# Tuning an antibody Fv against a DUF951 protein

The target is a DUF951 domain-containing protein from Streptococcaceae: MESYDLGNFVEMKKPHACKIKSTGKHANRFEITRLGADIKLRCSNCEHEIMMSRWEFERKMKKIL

The starting Fv, numbered sequentially along each chain: VH: EVQLVQSGAEVKKPGSSVKVSCKASGGPVKSLSISWVRQAPGQGLEWMGVIYPTIELINYAQKFQGRVTITADESTSTAYMELSSLRSEDTAVYYCARKGLDLRTGRIELYWGQGTLVTVSS VL: NFMLTQPHSVSESPGKTVTISCTRSSGSITDKRVQWYQQRPGSAPTTVIYDDNKRASGVPDRFSGSIDSSSNSASLTISGLKTEDEADYYCQSFDFSTLDKVFGGGTKLTVL

Predicted starting complex, target first:
């Protein structure tokens, strides 16, 4: 597993509902905004936040950017 | 201490373009996002757009779509905003704002440039 | 899309507490990442509150932000008012439908 911290962006395996205007593709790149027992991720396109356990995050993330 | 330094004031004719620069200096910072905001004389703040340099994502405000171009050169820590087809109502102070990771402290910081006055007059 | 409505001006005496409201016209204000900016006369804005209620670096703890879902509004509260707090204050939130960042009209705070 690549190391990650606040200020990293991550690419998630599954995109979420919002679409990037310039490409028409669903966004799948998130900023890590909180690290604790849980992780907060903020969509870089629409700024919607999701929270998940570190275990769930590490299973769902594709790549640290 | 990290500071955002913008290019100097400009006087432009209607129909022309202006390109404002915003350089981060005074320390190592990774720019997570860079936004451009303007303020007409005596008026409030108005968002123009944002760039996320690391992931190459740009979102422009609907009002400025087609007239604004935002770019970043990470090698010089400089962002640019270019506004074309200028009109008198584009007279404003243009600000850049950054969300950055201060690499010395590991903290996320929120920075604002000093502003750049652009005057559009015939 | 939506508007954020702020009172045009508010005033209060030094040492007292003031609250500046920011009401969203349509759609819920909850989970929309409200920011608050301070702009002293002749100066660039600075961020005082981000993500509803988090203070930016160097901002005194007498500044606080909150969300009231029942009135669909955000509030900036400044306790122990000082003359240096005299400034224009802007709220800002995100429009998920247009992906625009929307500012309130601004509030002039006078410390008498």

All structures and binding outcomes here are computed predictions, not assay results.

## The heavy-chain loops

Problem 1. What does heavy-chain K99→R/G106→R do to the starting design?

Solution. The variant is predicted to bind more tightly and becomes the parent sequence, the best so far, on which further trials build. Position 99 keeps its salt bridge to target E31 and now packs against target R42, despite their like charges. R106 pairs with target D5, where glycine had no steady contact. That new bridge plausibly helps, but neither substitution is tested alone.

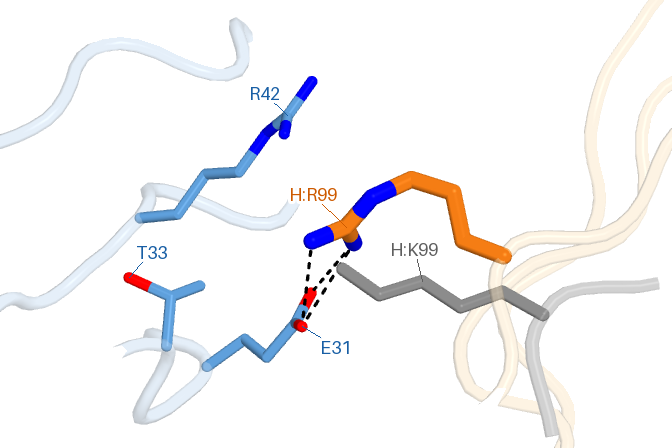
Heavy-chain K99→R, old side chain gray and new orange, with target E31, T33 and R42 in blue. Each close-up shows one of several predicted models, with close polar atoms joined by dashes; the text follows the consensus of the predictions, so the two can differ.

Problem 2. How does heavy-chain I55→E/R99→K fare?

Solution. It is predicted to bind far more weakly, and no reliable pose emerges. In the parent sequence, I55 rests against target F9 and R29. Since the starting design accommodates K99, a charge beside the F9 ring is the likelier cause.

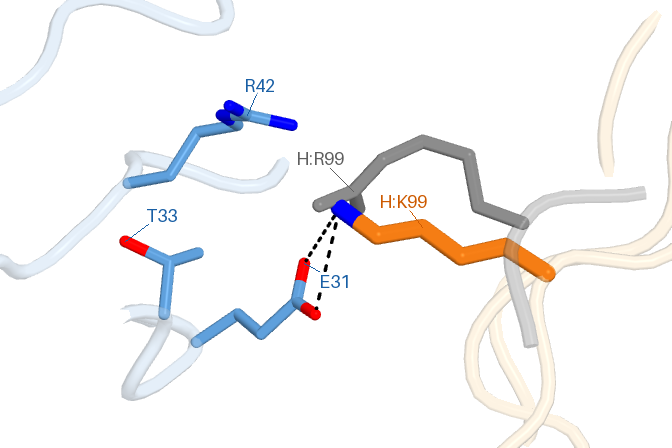
Heavy-chain R99→K with target E31, T33 and R42.

Problem 3. What follows from heavy-chain L57→I?

Solution. Predicted binding weakens. Leucine lies against target S44 and N45, whereas isoleucine only grazes R29 and S44. Branching nearer the backbone probably fits this loop less well.

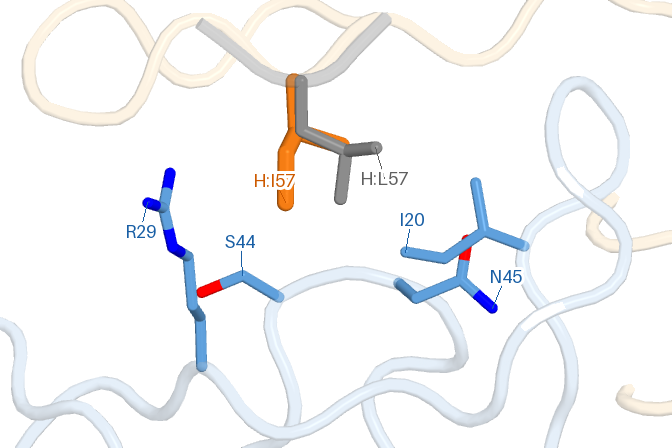
Heavy-chain L57→I with target I20, R29, S44 and N45.

## The light-chain loops

Problem 4. What is the effect of light-chain F96→A?

Solution. The Fv is predicted to bind more tightly, so A96 joins the parent sequence. Phenylalanine packs against target C46, which alanine hardly reaches. However, light-chain K32 and F94 now meet target E47, and light-chain R33 bridges to target E49. Removing the ring may let these neighbors settle closer.

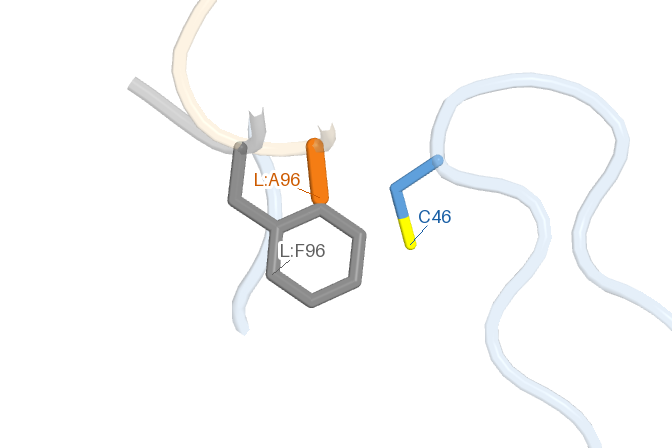
Light-chain F96→A with target C46.

Problem 5. What about light-chain D51→I?

Solution. This variant is predicted to bind more weakly. Isoleucine touches target R42 and E49 but cannot replace aspartate's salt bridge to R42. A nonpolar group probably suits these charged surroundings poorly.

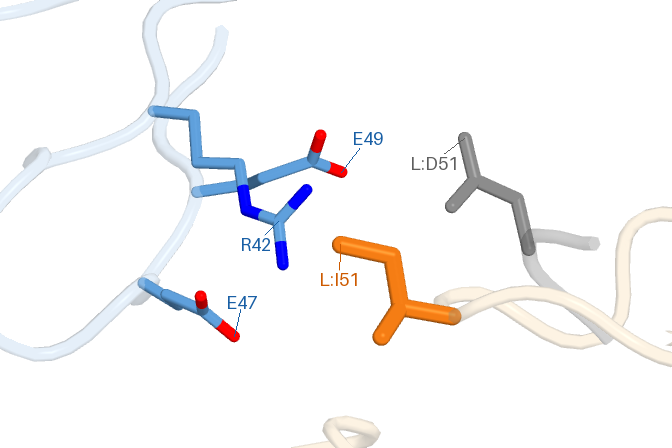
Light-chain D51→I with target R42, E47 and E49.

## CDR-H2 and the target's charged strands

Problem 6. How does heavy-chain I55→V/light-chain R33→K compare with the parent sequence?

Solution. Predicted binding is about the same, and neither substitution is kept. Valine still covers target F9 and R29, and lysine preserves the salt bridge to target E49. Each retains the original chemistry, which may explain the tie.

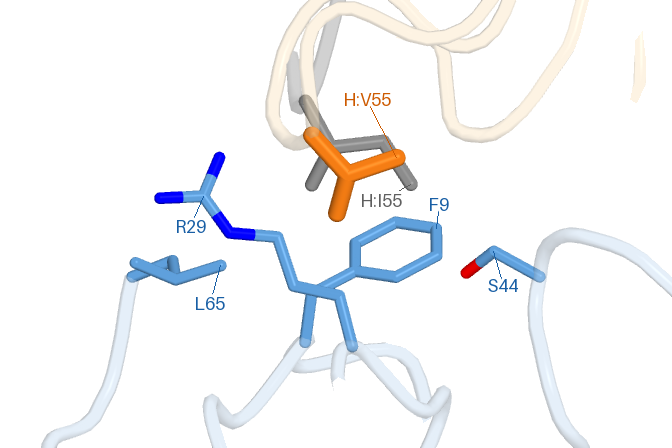
Heavy-chain I55→V with target F9, R29, S44 and L65.

Problem 7. What does heavy-chain N59→H do?

Solution. The prediction is weaker binding. Asparagine hydrogen-bonds to target N45, while histidine merely leans on it. Heavy-chain Y52 and L57 also lose contacts with that target loop, suggesting that the larger ring disturbs the local fit.

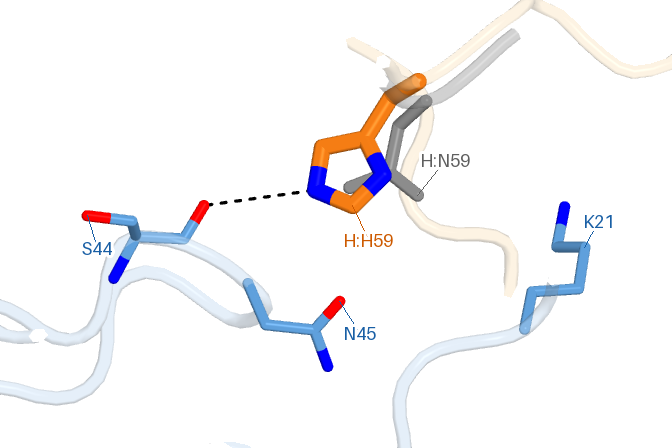
Heavy-chain N59→H with target K21, S44 and N45.

Problem 8. How does light-chain R33→M turn out?

Solution. It is predicted to bind more weakly. Methionine removes a like charge near target R42, but gives up arginine's packing and salt bridge with target E49 and finds no steady partner. A positive side chain here seems worth the repulsion.

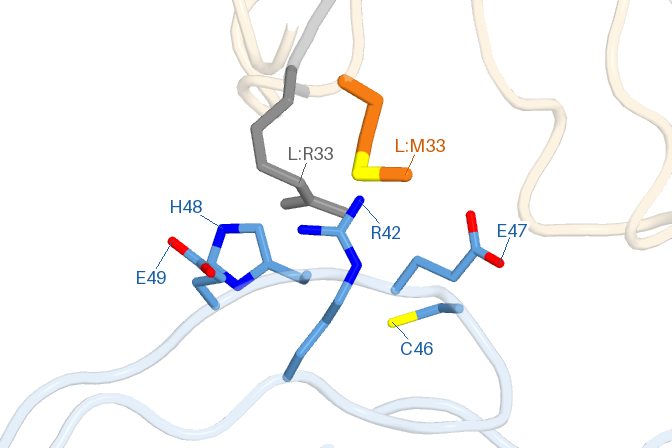
Light-chain R33→M with target R42 and C46 through E49.

Problem 9. What happens with heavy-chain Y52→N/L57→T?

Solution. Modelled binding weakens. N52 still touches target F9 but lacks tyrosine's packing and hydrogen bond with target S44. T57 loses leucine's hold on target I20, S44 and N45. Both replacements may be too short, though their effects cannot be separated.

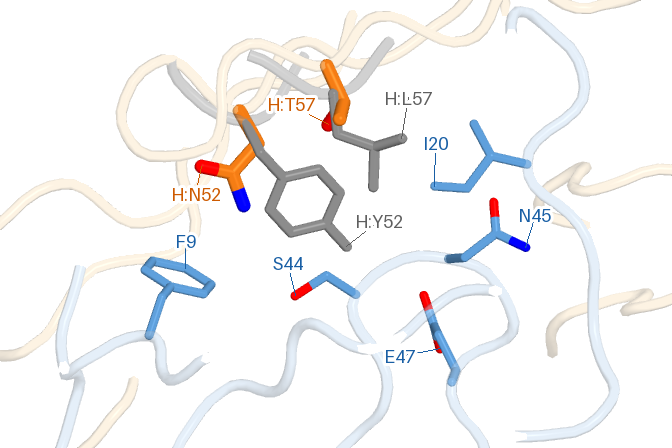
Heavy-chain Y52→N/L57→T with target F9, I20, S44, N45 and E47.

Problem 10. And heavy-chain I55→Q/R99→Y?

Solution. The variant is expected to bind more weakly. Glutamine stays against target F9 and R29 and adds a hydrogen bond to S44. Tyrosine trades the salt bridge with target E31 for hydrogen bonds to E31 and R42. These bonds apparently fail to offset the lost charge, the added polarity at 55, or both.

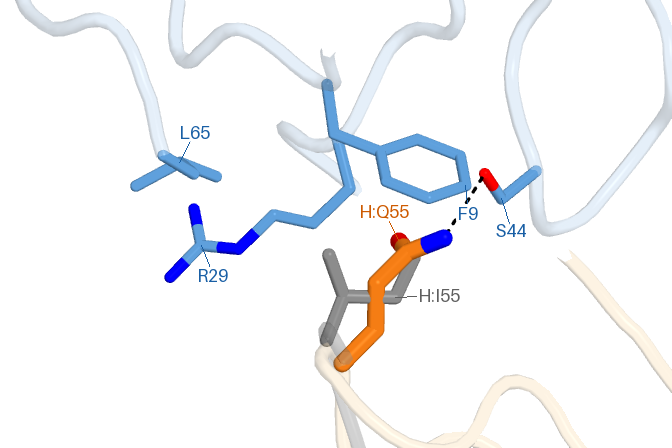
Heavy-chain I55→Q with target F9, R29, S44 and L65.

Problem 11. Where does light-chain D51→Y lead?

Solution. It leads to weaker predicted binding. Tyrosine lies against target R42 and hydrogen-bonds to it, but the salt bridge is gone. Together with the isoleucine trial, this suggests that the site prefers a small acidic residue.

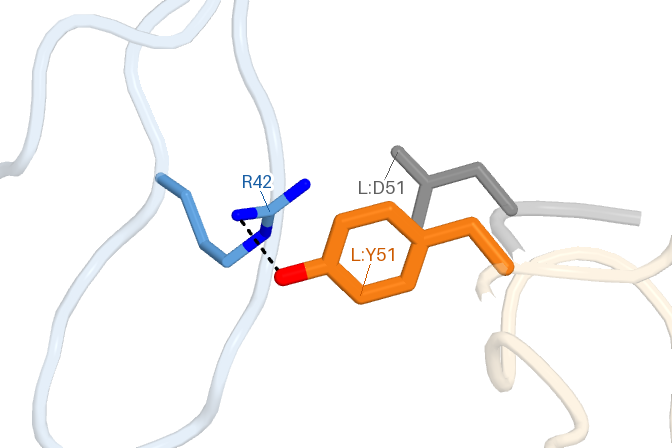
Light-chain D51→Y with target R42.

## CDR-L3 and CDR-L1

Problem 12. What comes of light-chain T98→I?

Solution. The Fv is predicted to bind more tightly, and I98 enters the parent sequence. Both residues make a backbone hydrogen bond with target K21. Elsewhere, heavy-chain R106 replaces heavy-chain I108 against target L6. The contacts do not clearly explain the gain.

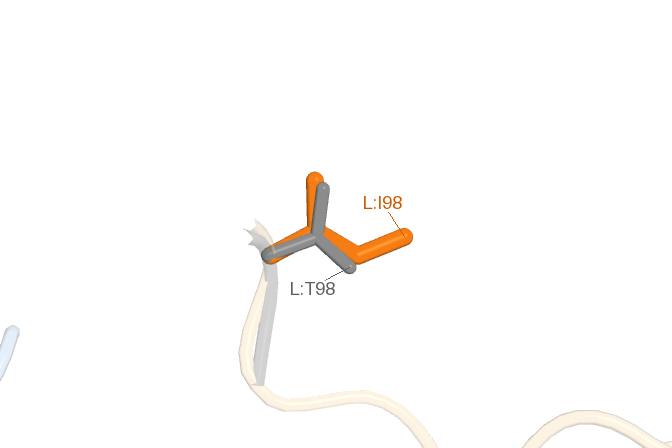
Light-chain T98→I, with no target residue near enough to draw.

Problem 13. How does light-chain F94→R/L99→Y perform?

Solution. It is predicted to bind far more weakly. R94 forms a salt bridge with target E47 in place of phenylalanine's packing on C46 and E47. Y99 loses leucine's contacts with target K21, N45 and C46, and heavy-chain contacts with K21 and N45 also disappear. Snug nonpolar packing probably supports this whole region, although either substitution could be responsible.

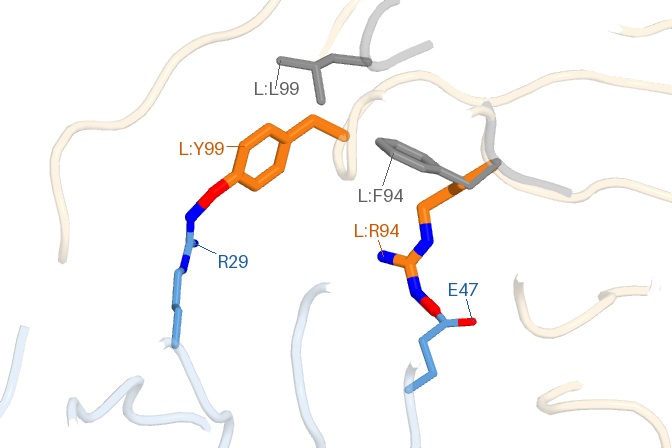
Light-chain F94→R/L99→Y, the old binder overlaid on the new pose, with target R29 and E47.

Problem 14. What does light-chain R33→K do alone?

Solution. Predicted binding hardly changes, so the parent sequence keeps R33. Lysine still touches target E49, this time without a salt bridge, and light-chain D51 loses its bridge to target R42. Suitable charges in this area may matter more than any single bridge.

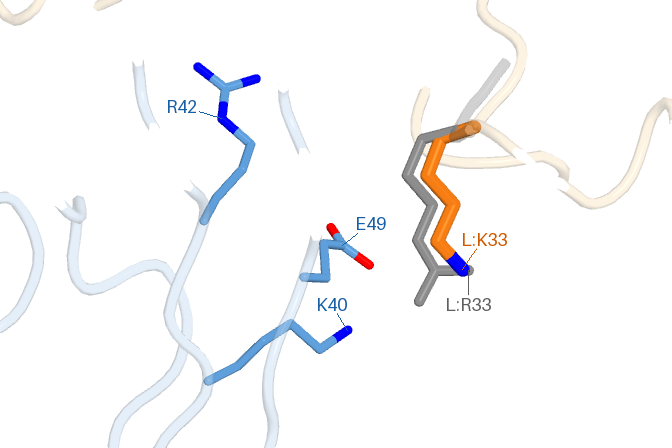
Light-chain R33→K with target K40, R42 and E49.

Problem 15. What results from light-chain K32→R/F94→L?

Solution. The variant is predicted to bind about as tightly, and the parent sequence stands. R32 stays against target E47, reaches H48 and hydrogen-bonds to the C46 backbone, with no evident net benefit. Leucine preserves the packing on target C46 and E47, so position 94 may not need a ring.

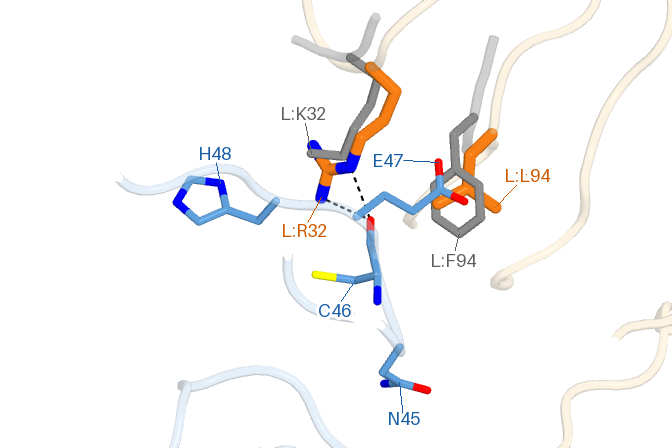
Light-chain K32→R/F94→L with target N45, C46, E47 and H48.

## The whole interface

The best design carries heavy-chain K99→R/G106→R and light-chain F96→A/T98→I, and is predicted to bind far more tightly than the start.

Its sequence: VH: EVQLVQSGAEVKKPGSSVKVSCKASGGPVKSLSISWVRQAPGQGLEWMGVIYPTIELINYAQKFQGRVTITADESTSTAYMELSSLRSEDTAVYYCARRGLDLRTRRIELYWGQGTLVTVSS VL: NFMLTQPHSVSESPGKTVTISCTRSSGSITDKRVQWYQQRPGSAPTTVIYDDNKRASGVPDRFSGSIDSSSNSASLTISGLKTEDEADYYCQSFDASILDKVFGGGTKLTVL

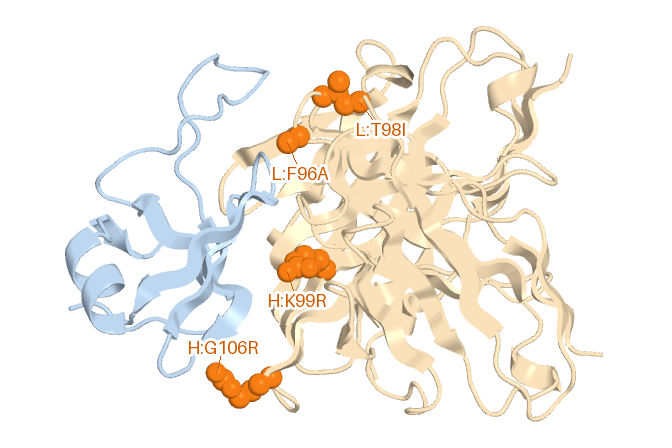
The final complex, target pale blue and binder pale orange, with side chains that differ from the start as orange spheres.

On the heavy chain, the predictions favor nonpolar isoleucine or valine at 55 against target F9, with Y52, L57 and N59 fitting the target's S44–N45 loop. They also favor arginines at 99 and 106, taken together, facing target E31 and D5.

On the light chain, they favor aspartate at 51 near target R42 and a positive residue at 33 near target E49. Nonpolar side chains at 94 and 99 cover target C46, accompanied by a small residue at 96 and isoleucine at 98.

The predictions argue against neutral replacements at light-chain 33 or 51, and against reshaping heavy-chain 57 or 59. Less certainly, since the substitutions come in pairs, they discourage polar residues at heavy-chain 55 and light-chain R94 with Y99.